Scientist: The surface this minibinder covers on the repressor YvoA includes an exposed strand edge and the neighbouring face of a sheet.

The target sequence is: MSADATPDRPVRFPERGSGPSPLWAQTAELIQDEIQRRGLTAGARLPPERELGERLDISRVTLRKALAHLVDQGLVTASHGRGWFVAAPVAPREWPNDLESFTATARRKHMTPSSLVLHQDLRPATLDDADRLDVPAGAPLLRLERVRLLDDVRIAVDRTLLVATLAPGLDAVDFAKASLFEELHARGVELDRSETTIEARGADRTLADHLAIEPGSPVLALDQTIYARDQRPVLLSTVEYSGDRYRLRTTLQPR

The starting binder is: GKTFTLTVTVDMEVRAGDGRSIRVRETATLPIDSDGDDEAAVRLLERLAGPVAWLVALEMYNRLADALGAPASDLEVDASAEFEITARDN

A model of the two together, with the target as the first chain:
């Protein structure tokens, strides 16, 4: 199975308090929209500057300023002075490695998460699950397994076990269409905090197939317990991120 | 030997354009054994604090954005993090 999904439309940052956008900024937005509309992928060559200038009815100076802006935002690259190319998405290869940068990146690039449901059923809690969730062994748990995508690239597999009795009827919901949070909230379950342990593992064959990576590839596993506002444990989640598709540059910035 | 643990706490709020919002705090731990070189273990965890905070934030964003069911263009994110490193004897 291949992870060659066409990227969804990028999210735009709103402008506030400014007058009319400069022509170059409007041009940058149009180029970005065209990339999404045509489904251009990383490495694809943009039309030549002359063609873009003619199609957009703008000066070469304005066009180059717009393209330079898109380069600064990591959406486009210039290659050896002979063309402009769609940049590789940041998500699967390199991510900023501090939280201030995450917030700015999310706002600027409008990172687009999505998921594919792999499995949805009820199962009895094991002894370990029951202890972690403070429920009787054998209590019904909703199992929801999903591939997580960011900008249409498969980056993780999420395996969730949810205390079904805290959210009656949730097992019958079609999670290909419904939002888990809205369903939990409608049933009086408000998520508050989580506790996570992180470890490194090698991908087993099933995980490797879902992520389209080689078996044994490095993954980071986040093993989570998520609590409601009244501090009851509500669900367990294990999220396994591909090390080959999720890389960080290390810069140590404590505090 | 000793076990050193990096603890990262991330606080994140995601807001949709229709006024819905979710705020969640996540505490993540990453334990390592020093194998007799305590200072190397601490230095490694200090180097990992930023990357771990970013990974936790990415996971939180994926979960909260999915839960809101809104297109990413309709979401605003605020997040903050802190970390500490502790030790215990094995």

Colleague: The binder's second strand pairs with that edge, and its helix lies across the sheet. Every structure and binding effect we discuss is computed, and none is measured.

Scientist: For the first trial, what's your best estimate: does Asn62Ile strengthen, weaken or preserve binding?

Colleague: It strengthens binding, by this estimate. Asn62, on the binder's helix, only grazes the target, whereas isoleucine rests against target Pro113 and Arg148. A nonpolar side chain probably suits the proline ring and arginine's hydrocarbon stem. Binder Glu59 also trades a hydrogen bond to target Gln224 for a salt bridge to Arg148. This variant becomes the current lead.

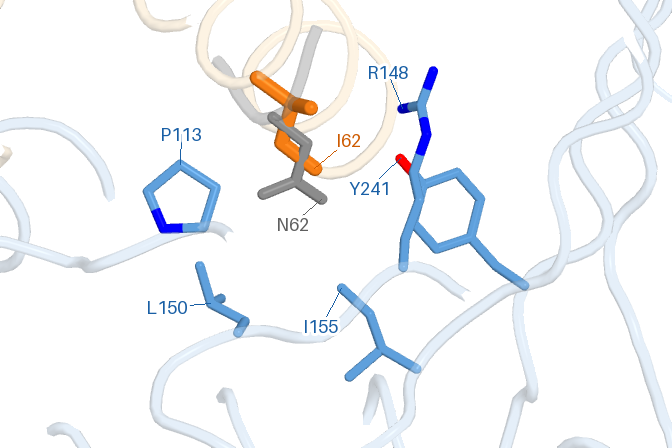
Asn62Ile, with the old side chain gray, the new one orange, and target residues including Pro113 and Arg148 blue. These views use one predicted model apiece and draw its polar contacts as dashes; the description keeps to bonds found in a majority of the models.

Scientist: Does binding survive Ser80Tyr/Glu82Leu intact?

Colleague: No, it is predicted to weaken sharply. On the binder's third strand, Tyr80 only brushes target Leu99, as serine does, and Leu82 hardly reaches target Arg93, where glutamate has no stable partner. Binder Glu59 also loses its salt bridge. The added bulk seems to buy little contact, though neither edit can be blamed alone.

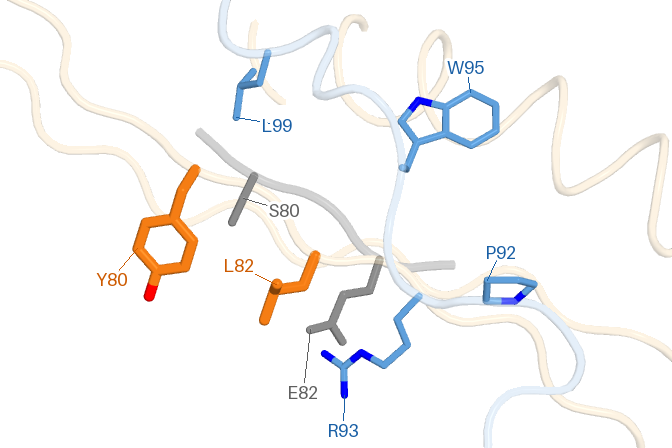
Ser80Tyr/Glu82Leu, with target Arg93, Trp95 and Leu99.

Scientist: Would leaving Ala53Tyr/Val56Arg off the panel mean missing a better binder?

Colleague: No, predicted binding declines steeply. In the current lead, these helix residues lightly touch target Leu99 and Ile198, respectively. The variant has no reliable placement on the target, so I can only infer that the larger side chains, one of them charged, fit poorly.

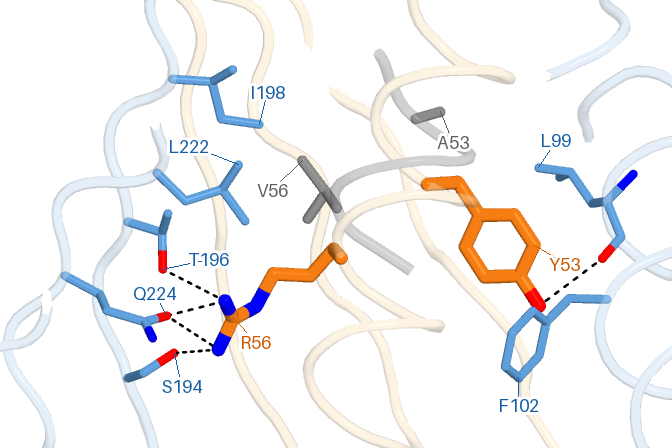
Ala53Tyr/Val56Arg, with target Leu99, Phe102, Ile198 and Leu222.

Scientist: Should I expect Val52Trp to boost binding?

Colleague: No, expect a large decline. Binder Val52 sits on the helix, just within reach of target Ile198, and tryptophan leaves the binding arrangement uncertain. A light contact need not mean there is room for a double ring.

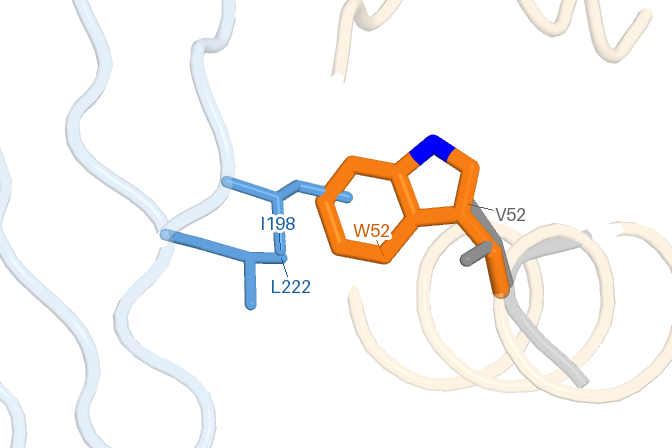
Val52Trp laid onto the earlier design's pose, with target Ile198 and Leu222.

Scientist: Is binding diminished in the Asp66Val variant?

Colleague: Yes, greatly diminished in the prediction. In the current lead, helix residue Asp66 hydrogen-bonds to target Ser179 and the backbone of Leu180 and Phe181. Valine's side chain cannot make those bonds, which may explain why no dependable complex emerges.

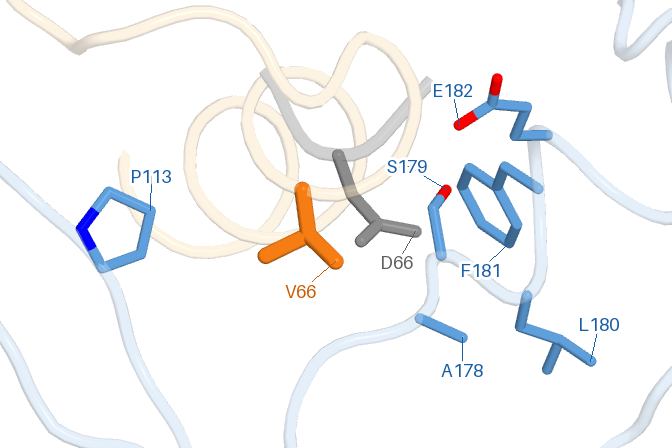
Asp66Val, with target Ser179, Leu180 and Phe181.

Scientist: Could Leu55Tyr/Asp66Tyr boost affinity?

Colleague: No, it is expected to reduce it severely. Leu55, on the binder's helix, nestles among target Leu220, Leu222, Tyr241 and Tyr246. Tyrosine may crowd that pocket, while the second edit removes the carboxylate at 66. With no trustworthy placement and both edits together, their effects can't be separated.

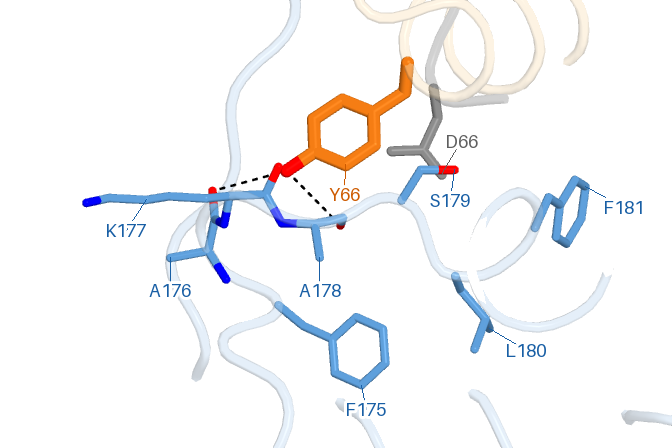
Asp66Tyr, with target Ser179, Leu180 and Phe181.

Scientist: What's your estimate for Ala28Asn: stronger, weaker or unchanged?

Colleague: Much weaker, by this estimate. Ala28, on the binder's pairing strand, lies against target Thr196 and Ile198. The variant can't be placed with confidence; perhaps the larger, polar amide would be buried without hydrogen-bond partners.

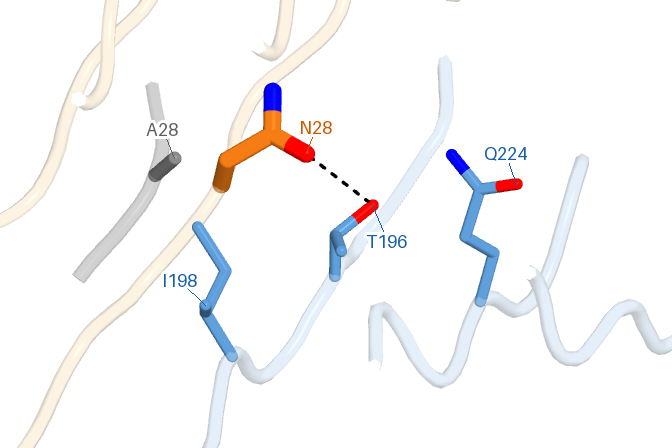
Ala28Asn, with target Thr196, Ile198 and Gln224.

Scientist: Does binding come through Met12Phe/Tyr61Leu intact?

Colleague: No, modelled binding weakens greatly. Binder Met12, on the first strand, and Tyr61, on the helix, both contact target Phe102. Tyr61 also meets target Met111 and Pro113 and hydrogen-bonds to the Met111 backbone. Losing that bond or adding a rigid ring at 12 could be responsible, but the variant gives no credible complex to inspect.

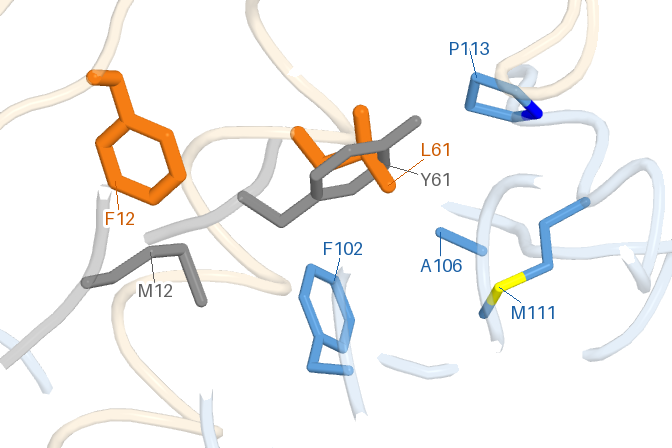
Met12Phe/Tyr61Leu, with target Phe102, Met111 and Pro113.

Scientist: Would I miss a better binder by leaving out Ala67Ile?

Colleague: No, it is predicted to bind about the same. Either side chain at this helix position leans on target Phe181, and binder residues 61, 62 and 66 lose some contact. The extra bulk appears tolerated but unrewarded, so the current lead still carries only Asn62Ile.

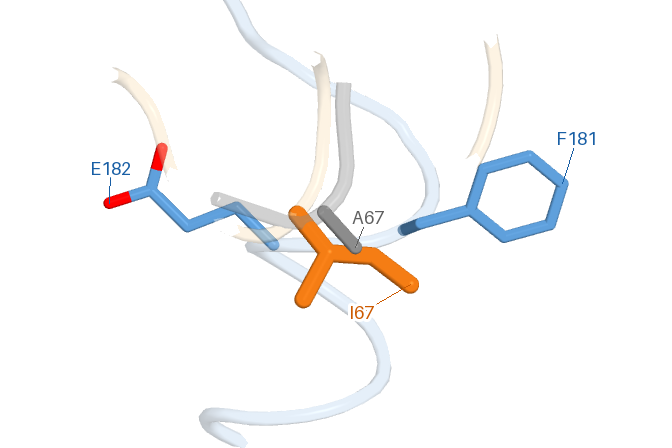
Ala67Ile, with target Phe181 and Glu182.

Scientist: Should I expect a boost from Phe83Ile?

Colleague: Yes, a boost is predicted. Phe83, on the binder's third strand, touches target Arg93, while isoleucine has no lasting target contact. The salt bridge from binder Asp78 to target Arg107 also disappears, so the contacts don't explain the gain. Phe83Ile joins the current lead.

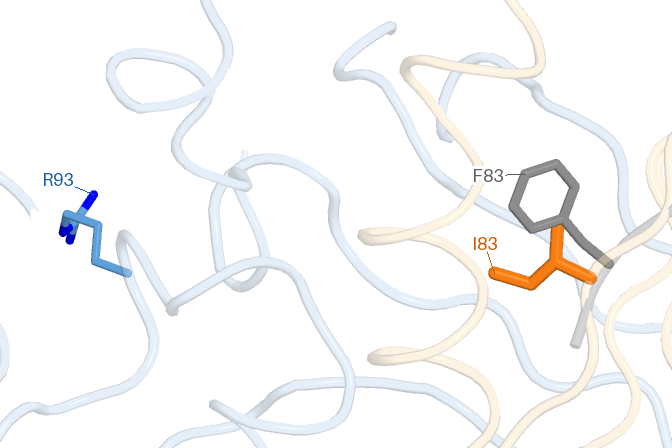
Phe83Ile, with target Arg93.

Scientist: Is binding diminished with Glu59Asp/Asp66Glu?

Colleague: No, it is greatly enhanced in the prediction. Both helix positions keep their charge but change their reach. The shorter Asp59 retains the salt bridge to target Arg148 and the hydrogen bond to Tyr241, adding packing against Tyr241 and a hydrogen bond to Gln224. At 66, a hydrogen bond to target Ser179 gives way to a salt bridge with Arg146, and the longer glutamate also reaches Phe181 and the Leu180 backbone. The new lengths plausibly match the target's arginines better, though the credit belongs to the pair. Both enter the current lead.

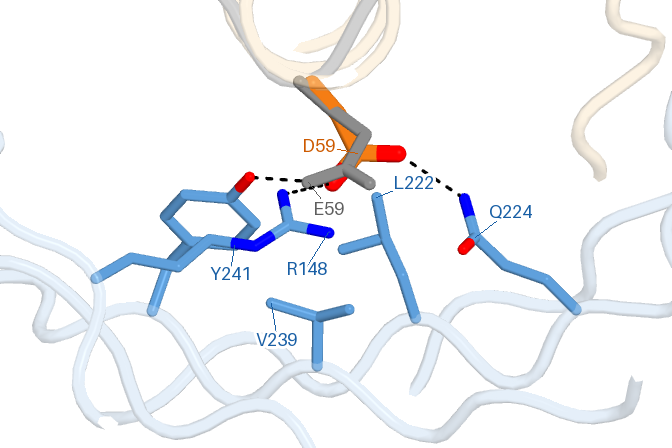
Glu59Asp, with target Arg148, Gln224 and Tyr241.

Scientist: Could Glu66Gln raise affinity?

Colleague: No, it is expected to reduce it. Glutamine has similar length but no charge. It loses the salt bridge to target Arg146 and the bond to the Leu180 backbone, and merely skims Ser115 and Ser179. Binder Arg63 gains hydrogen bonds, apparently without compensating. This suggests the charge matters, and Glu66 stays.

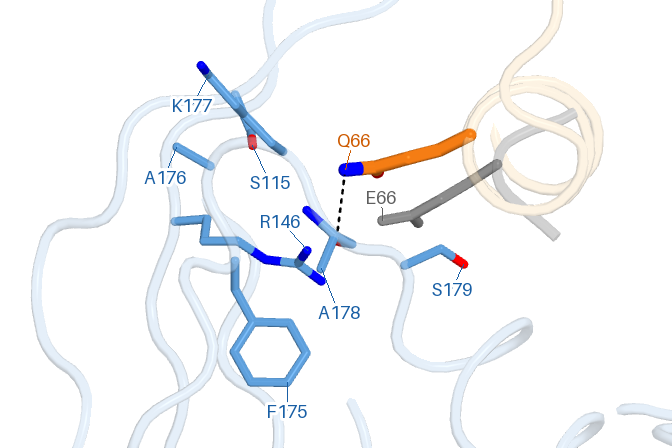
Glu66Gln, with target Ser115, Arg146 and Ser179.

Scientist: By your estimate, does Trp54Leu/Ala67Tyr strengthen, weaken or preserve binding?

Colleague: It roughly preserves it, by this estimate. On the helix, Trp54 contacts target Trp95, Phe102 and Tyr246, whereas leucine meets Asp98, Phe102 and Leu252. Binder Tyr67 keeps alanine's contact with target Phe181 and adds His185, Leu191 and a hydrogen bond to the Val189 backbone. A gain may offset a loss, or both edits may be neutral. Neither is carried forward.

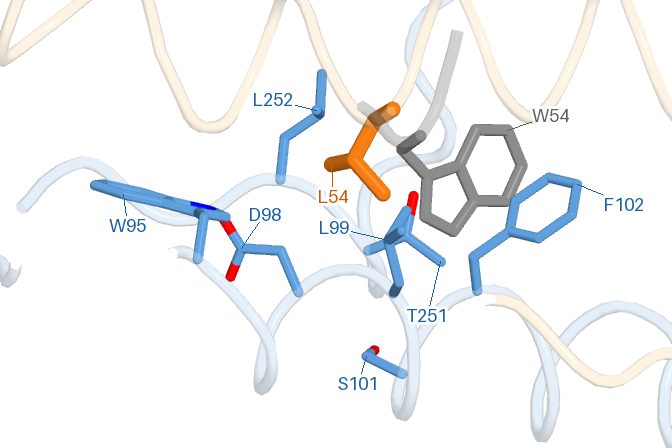
Trp54Leu, with target Trp95, Asp98, Phe102 and Leu252.

Scientist: Does binding survive Asp59Pro intact?

Colleague: No, computed binding falls sharply. Proline cannot reproduce aspartate's polar links to target Arg148, Gln224 and Tyr241, and it lacks the backbone NH that helps hold a helix together. Either could explain why the variant finds no convincing position on the target.

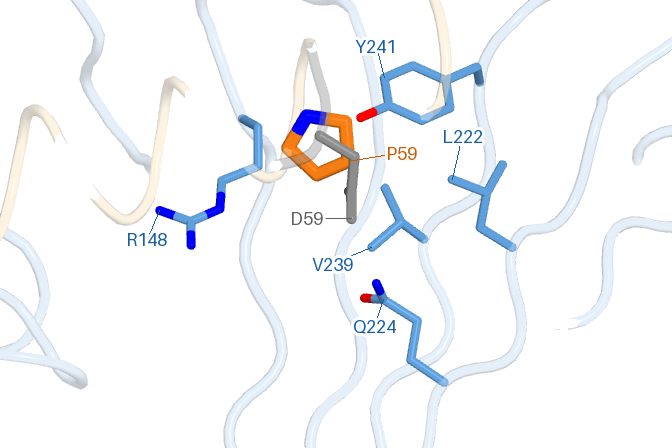
Asp59Pro, with target Arg148, Gln224 and Tyr241.

Scientist: Would omitting Glu26Leu/Ala28Phe mean missing a better binder?

Colleague: No, predicted binding is far weaker. Binder Glu26 hydrogen-bonds to target Ser194, Thr196 and Gln224, while leucine sits by Leu191, Asp192 and Arg193. Binder position 28 moves from target Thr196 and Ile198 to Ser194, as the strand pairing slips by two residues. Losing a polar anchor, adding a bulky ring, or both may drive that shift.

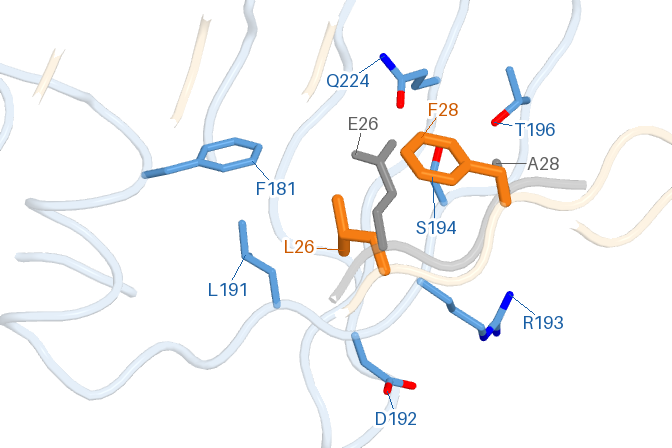
Glu26Leu/Ala28Phe, with the old binder laid onto the new pose, beside target Asp192, Ser194 and Thr196.

Scientist: Which design is best overall?

Colleague: The one carrying Glu59Asp/Asn62Ile/Asp66Glu/Phe83Ile. It is predicted to bind far better than the start, with a confidently modelled interface.

Its sequence is: GKTFTLTVTVDMEVRAGDGRSIRVRETATLPIDSDGDDEAAVRLLERLAGPVAWLVALDMYIRLAEALGAPASDLEVDASAEIEITARDN

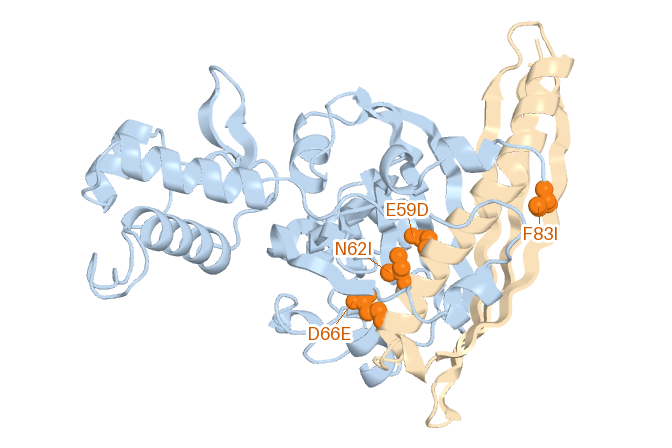
The final complex, with the target pale blue, the binder pale orange, and side chains that differ from the start as orange spheres.

Scientist: So what does this target want from a binder?

Colleague: The predictions favor a strand whose backbone at binder positions 25, 27 and 29 pairs with the target edge from Asp192 to Ile198, supported by hydrogen-bonding Glu26 and small Ala28.

Along the binder's helix, they favor nonpolar side chains at 54, 55, 58 and 62, with Tyr61 beside target Phe102 and Met111. They also favor two acids of suitable reach: aspartate at 59 for target Arg148, and glutamate at 66 for target Arg146. Binder position 67 tolerates larger residues, and isoleucine is preferred to phenylalanine at 83 for reasons the contacts leave open.

They argue against proline at 59, an uncharged residue at 66, and added bulk at 28 or 52. Large side chains at 53, 55 and 56, and hydrophobic replacements at 80 and 82, also look risky, though that evidence comes only from paired edits.